Designing an antibody Fv against a Caudoviricetes helix-turn-helix XRE transcriptional regulator

The starting design pairs heavy and light variable domains: VH: QVQLVQSGSELKKPGASVRISCKASGYTFTSHDINWVRQAPGQGLEWMGWISPSTGDTTYAQAFTGRFVFSLDTSVNTAYLQINSLEAGDTAVYYCARLASDITDGLDYWGQGTLVTVSS VL: QSALTQPPSASGSPGQSVTISCTGTSSGGGRYKYISWYQQHPGSAPKLIIYENSKRPSGVPDRFSGSKSGNTASLTVSGLQAEDEADYYCSSVGSNAKDVFGGGTKLTVL

Its target is this XRE regulator sequence from Caudoviricetes: MRYESNGLNVRVRRMMQATGITQMDLAERAGMTQGGIGHIVTGRTKMVGAEVIFKLADALECDAKWLATGEE

Predicted starting complex, target first:
């Protein structure tokens, strides 16, 4: 997990663009504020808990392992 | 003006390696992912994967998870594709292309392509 | 193996309209929501002509139009001109930020 935060912002941003989900809708599904999603997308947030990763991956229609680590 | 300039064509033997460069200019290099796309002679476009200049993060299409390596040198705004253990089936034109940022998932600027020919 | 299916060829006479389809699989949830289209002339790199299903980059003539209904995106080239003779590819993003191209359509101007 030491390196996962360095790419999370890119992977979340790419999947938001691909699915068209808004920061508002993603925040709601992940149980976060819009500002919290903004911090992930900008890279300010380096780590998130496993429950948040699973909720993000579900909302973004991708694999949780890939979202968290960049690996399949 | 945005420009991606690739290195010149290569003639290689099977088993060799090749490294293709893609030098970017006219924009902030770290703001746009670089994608690699292969086109074998007479064939369609085949997406190989992307690399993020901001993080070094990579994603490869399944067919390209072995012998193909993306890398960067941000000090010279350049992306690289290395192909190891070349096979005859690697003969193709290889393109780099920039992902548009912010509002789209389109490849808005492309390099001119690099022909790699692998023959015995 | 492409998740995006295009006809291999299409044709029309000068001044007519031609529509090229790009059909995704119905599986995939919200994947393939946004389709891009690329034009490629022989010996040249592809050029982005449509993004987000229907939007044109600056410099692309408005006779190129795109639409999407359900799993099928369409590129329409109206007022067909000789220089429109090219290969056309649709593209989208699948799971885990992996892009896909359709197989391509050769457009012939008769």

Every structure and binding outcome here is a computed prediction, with no assay behind it. H: and L: mark the antibody's heavy and light chains, unprefixed residues are the target's, and numbering is sequential along each chain.

The design sits on a target helix running through Val10, Arg11, Arg14, Gln17 and Ala18. H:Asp33, H:Asp105 and L:Asp99 form salt bridges with Arg14, while H:Trp50 and H:Leu99 pack against it. CDR-L3 also reaches Trp66 and the loop residues Asp63 and Glu72. Each new design is made from, and compared with, the incumbent, the best so far.

1. Problem: L:Lys98 in CDR-L3 forms a salt bridge with Glu72. Does changing lysine 98 to valine give a predicted binder at least as good as the incumbent? Solution: No, it falls far short. No reliable pose emerges, plausibly because valine has neither the reach nor the charge to pair with Glu72.

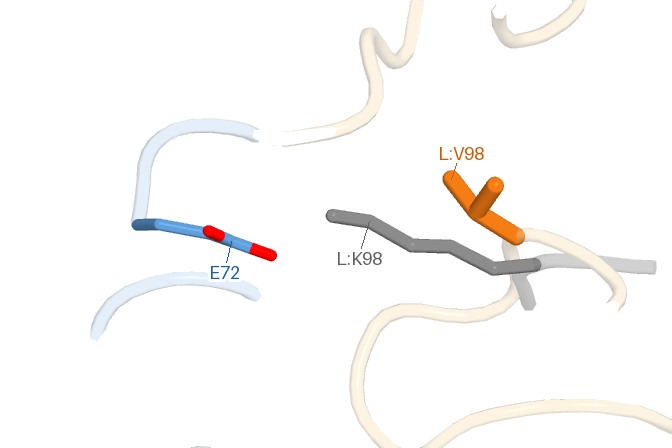
L: lysine 98 to valine beside Glu72, with the old side chain gray, the new one orange and target residues blue. Each close-up shows one of several predicted models, with close polar atoms joined by dashes; the discussion ignores those that don't recur across predictions.

2. Problem: H:Ile103 in CDR-H3 grazes Gln17. Would isoleucine 103 to valine make a stronger or weaker predicted binder? Solution: Neither; it seems equivalent, and the incumbent stays. Valine also just brushes Gln17, so the missing carbon probably contributes little.

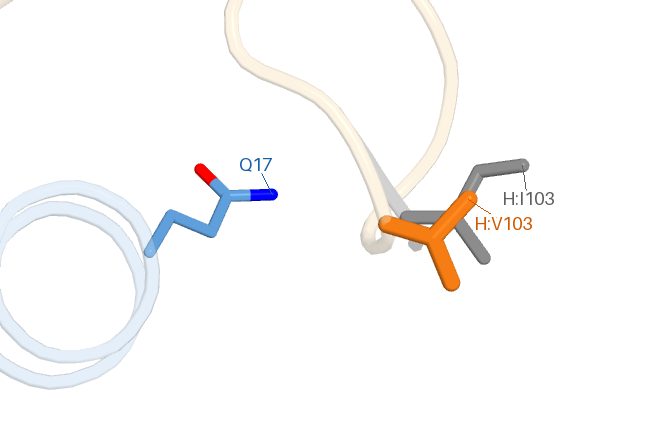
H: isoleucine 103 to valine, with Gln17.

3. Problem: H:Trp50 in CDR-H2 packs against Val10 and Arg14. Is predicted binding increased, decreased or unchanged by tryptophan 50 to aspartate? Solution: Sharply decreased. The design has no dependable pose. Aspartate likely strips away a broad nonpolar surface and adds charge where acids already cluster.

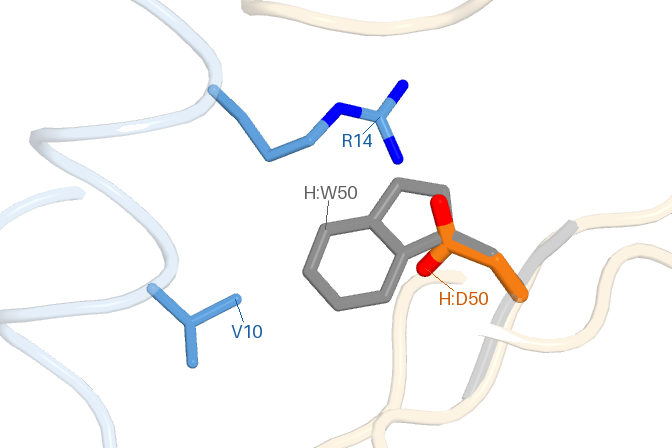
H: tryptophan 50 to aspartate, laid onto the earlier design's pose, with Val10 and Arg14.

4. Problem: L:Asn96 in CDR-L3 hydrogen-bonds to Glu72 and to Asp63, including its backbone, and packs against Asp63 and Trp66. Does asparagine 96 to glycine favour or disfavour predicted binding? Solution: It strongly disfavours it. The pose becomes uncertain, presumably because glycine has no side chain to sustain that network.

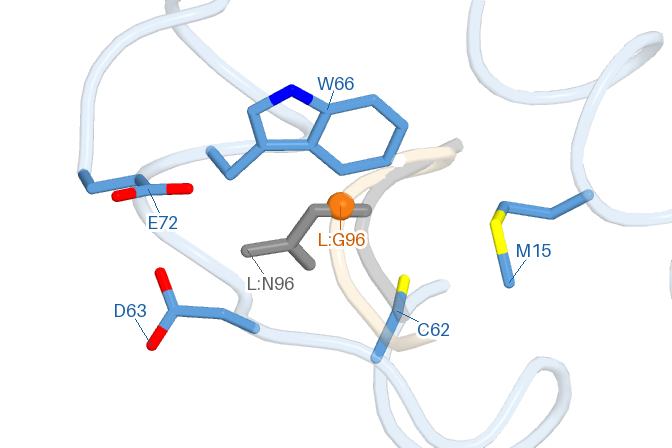
L: asparagine 96 to glycine, with Asp63, Trp66 and Glu72.

5. Problem: With L:Asn96 still linking Asp63, Trp66 and Glu72, does asparagine 96 to glutamine meet the incumbent's predicted standard? Solution: No, it misses by a wide margin, without a trustworthy pose. Glutamine keeps the amide but is one carbon longer, suggesting that exact placement matters.

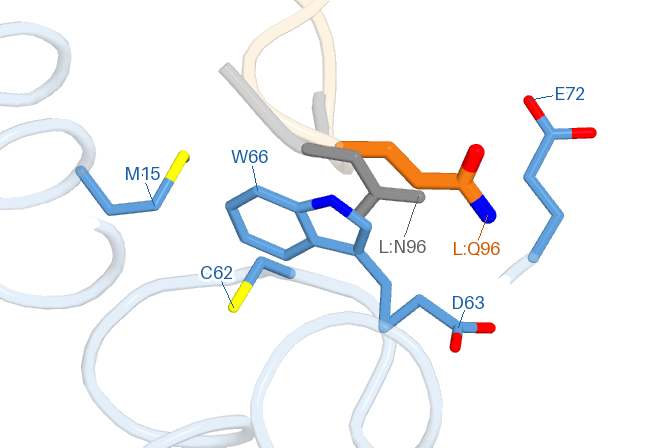
L: asparagine 96 to glutamine, with Asp63, Trp66 and Glu72.

6. Problem: H:Asp57 in CDR-H2 forms a salt bridge with Arg11. Would aspartate 57 to serine be a stronger or weaker candidate? Solution: Stronger, by prediction, and it becomes the incumbent. Serine hydrogen-bonds to Arg11. A small neutral group may keep a polar contact while costing less to pull out of water.

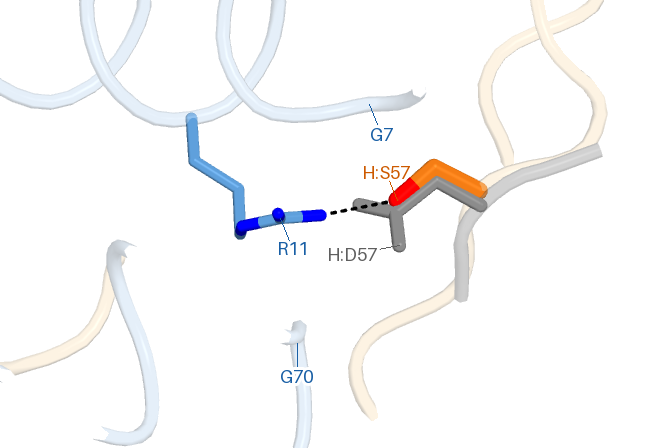
H: aspartate 57 to serine, with Gly7, Arg11 and Gly70.

7. Problem: H:Ser101 in CDR-H3 makes a backbone hydrogen bond to Gln17. How should serine 101 to lysine be classified for predicted binding? Solution: Essentially unchanged, so it is not kept. Lysine finds no lasting contact, but H:Thr104 now packs against Gln17, perhaps compensating.

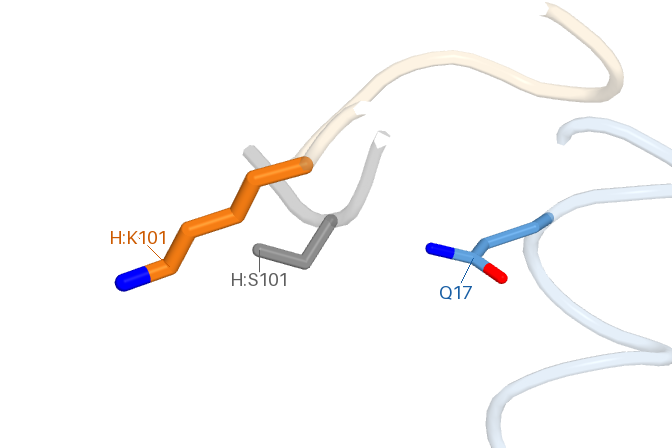
H: serine 101 to lysine, with Gln17.

8. Problem: L:Lys98 pairs with Glu72. Does lysine 98 to serine help or hinder modelled binding? Solution: It hinders it greatly, leaving no credible pose. Polar serine fares like nonpolar valine, which points to a need for lysine's length and positive charge.

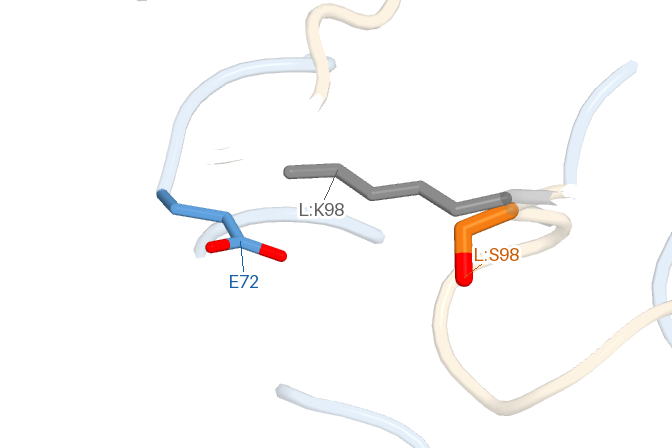
L: lysine 98 to serine, with Glu72.

9. Problem: L:Asp99 in CDR-L3 forms a salt bridge with Arg14. Is aspartate 99 to glycine expected at least to match the incumbent? Solution: Yes, and it surpasses it, taking its place with H:Ser57 retained. Glycine makes no steady target contact, so contacts alone do not explain the gain. Removing an acid may ease crowding of negative charge around Arg14.

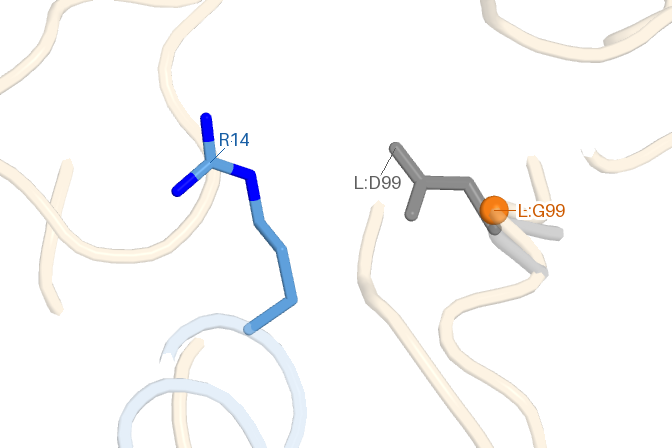
L: aspartate 99 to glycine, with Arg14.

10. Problem: H:Ser57 hydrogen-bonds to Arg11. Does serine 57 to leucine make a stronger or weaker predicted binder? Solution: Weaker, it seems, so serine stays. Leucine only skims Gly7, Val10 and Arg11, while H:Thr55 loses its packing on Gly7 and H:Thr59 its hydrogen bond to Trp66. The bulk probably displaces the loop; with the aspartate result, this suggests a preference for something small and neutral.

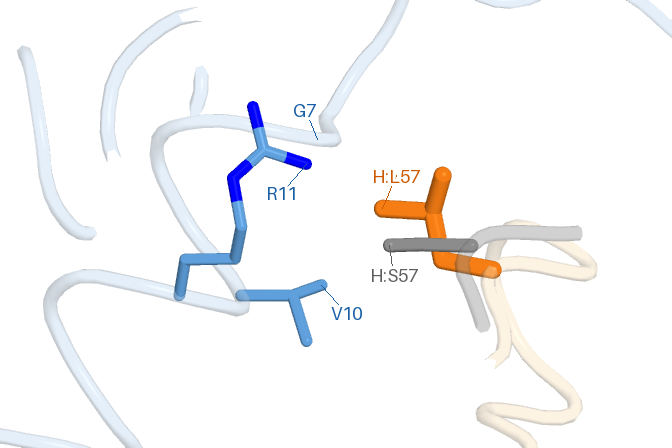
H: serine 57 to leucine, with Gly7, Val10 and Arg11.

11. Problem: L:Asn96 contacts Asp63, Trp66 and Glu72. Does asparagine 96 to valine increase, decrease or preserve predicted binding? Solution: It decreases it steeply, and no convincing pose remains. Valine is similar in size but its side chain cannot hydrogen-bond. Taken with glycine and glutamine, this implies that the site needs both asparagine's polarity and its length.

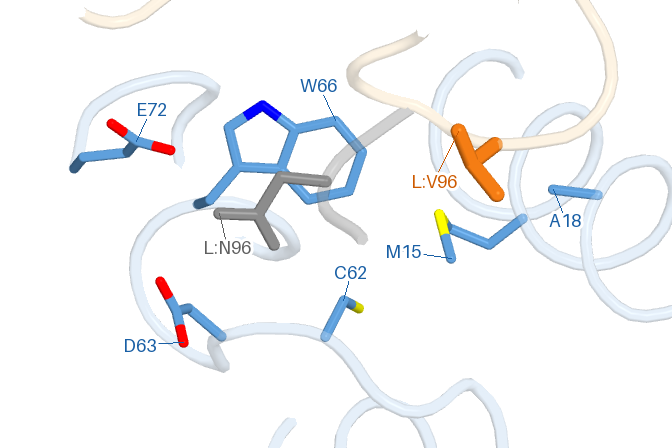
L: asparagine 96 to valine, laid onto the earlier design's pose, with Asp63, Trp66 and Glu72.

12. Problem: H:Thr55 in CDR-H2 rests against Gly7. Does threonine 55 to asparagine favour or disfavour predicted binding? Solution: Neither, it seems, and threonine stays. Asparagine lightly touches Tyr3, Asn6, Gly7, Asn9 and Val10, and H:Ser57 loses its hydrogen bond to Arg11. These changes may offset each other, or that bond may matter little.

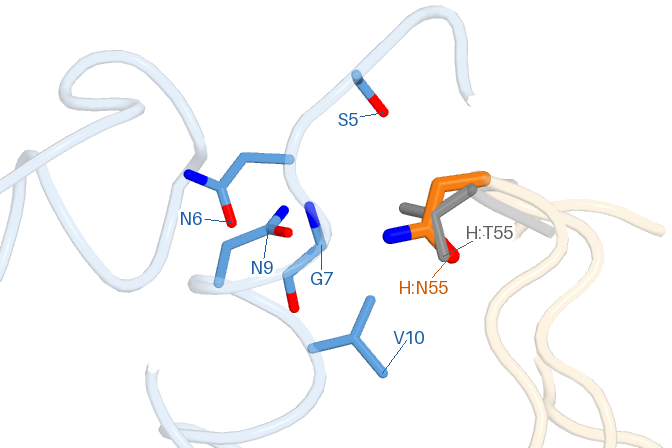
H: threonine 55 to asparagine, with Asn6, Gly7, Asn9 and Val10.

13. Problem: H:Asp33 in CDR-H1 forms a salt bridge with Arg14. Does aspartate 33 to isoleucine clear the incumbent's bar for predicted binding? Solution: Yes, it far surpasses it and becomes the incumbent. Isoleucine packs against Val10 and Arg14, H:Asp102 gains a backbone hydrogen bond to Arg14, and L:Arg31 packs against Glu61. Valine and arginine's hydrocarbon stem offer a nonpolar surface that likely suits isoleucine better than a charge.

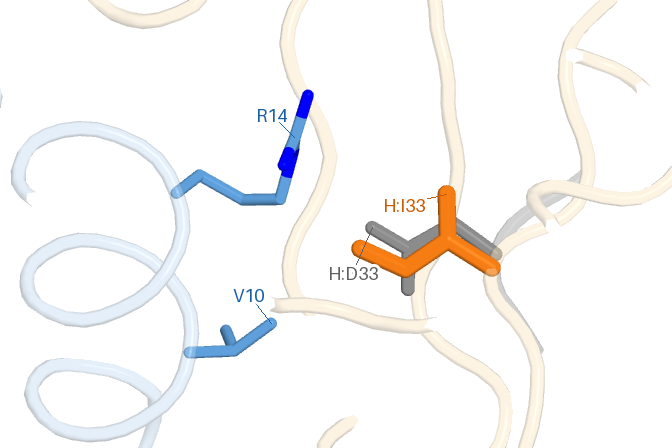
H: aspartate 33 to isoleucine, with Val10 and Arg14.

14. Problem: L:Ser95 in CDR-L3 hydrogen-bonds to the backbone of Glu61. Would serine 95 to threonine strengthen or weaken predicted binding? Solution: Neither; it looks equivalent and is not adopted. Threonine keeps the bond, probably through its own hydroxyl, although L:Arg31 stops packing against Glu61.

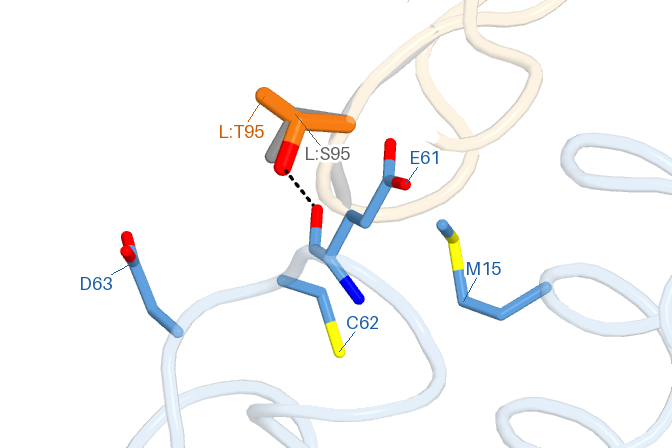
L: serine 95 to threonine, with Glu61, Cys62 and Asp63.

15. Problem: L:Gly29 in CDR-L1 makes glancing contact with Glu61. Is expected binding increased, decreased or unchanged by glycine 29 to glutamate? Solution: About unchanged, and the incumbent stands. Glutamate makes no persistent target contact and probably faces solvent.

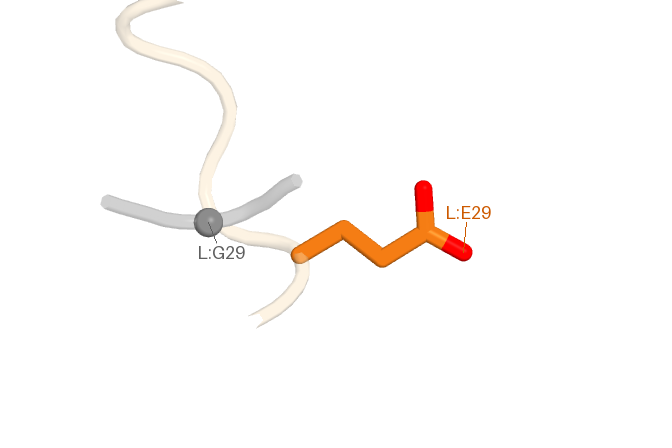
L: glycine 29 to glutamate, with no target residue near enough to draw.

The best is design 13, which carries three substitutions: H: aspartate 57 to serine, L: aspartate 99 to glycine and H: aspartate 33 to isoleucine. Its interface is modelled with confidence, and it is predicted to bind far better than the starting design.

Its sequence is: VH: QVQLVQSGSELKKPGASVRISCKASGYTFTSHIINWVRQAPGQGLEWMGWISPSTGSTTYAQAFTGRFVFSLDTSVNTAYLQINSLEAGDTAVYYCARLASDITDGLDYWGQGTLVTVSS VL: QSALTQPPSASGSPGQSVTISCTGTSSGGGRYKYISWYQQHPGSAPKLIIYENSKRPSGVPDRFSGSKSGNTASLTVSGLQAEDEADYYCSSVGSNAKGVFGGGTKLTVL

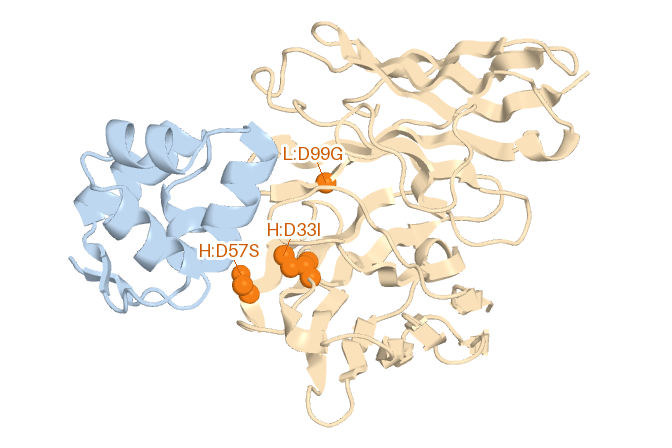
The whole final complex, with the target pale blue, the binder pale orange and side chains that differ from the start as orange spheres.

What does this target want? On its helix, the predictions favour nonpolar packing: H:Ile33 against Val10 and Arg14, H:Trp50 against Val10, and H:Leu99 against Arg14. Near Arg11 they favour small, neutral H:Ser57. Around Asp63, Trp66 and Glu72 they favour precise polar partners, namely the short amide of L:Asn96 and the long cation of L:Lys98. The final model also pairs H:Asp102 with Arg13 and L:Arg31 with Glu61, though neither position is tested. H:55, H:101, H:103, L:29 and L:95 each tolerate the substitution tried.

The predictions argue against leucine's bulk at H:57, aspartate at H:50, and replacing L:Asn96 or L:Lys98. They also argue against answering every arginine with an acid: each substitution kept removes an aspartate that formed a salt bridge with Arg11 or Arg14.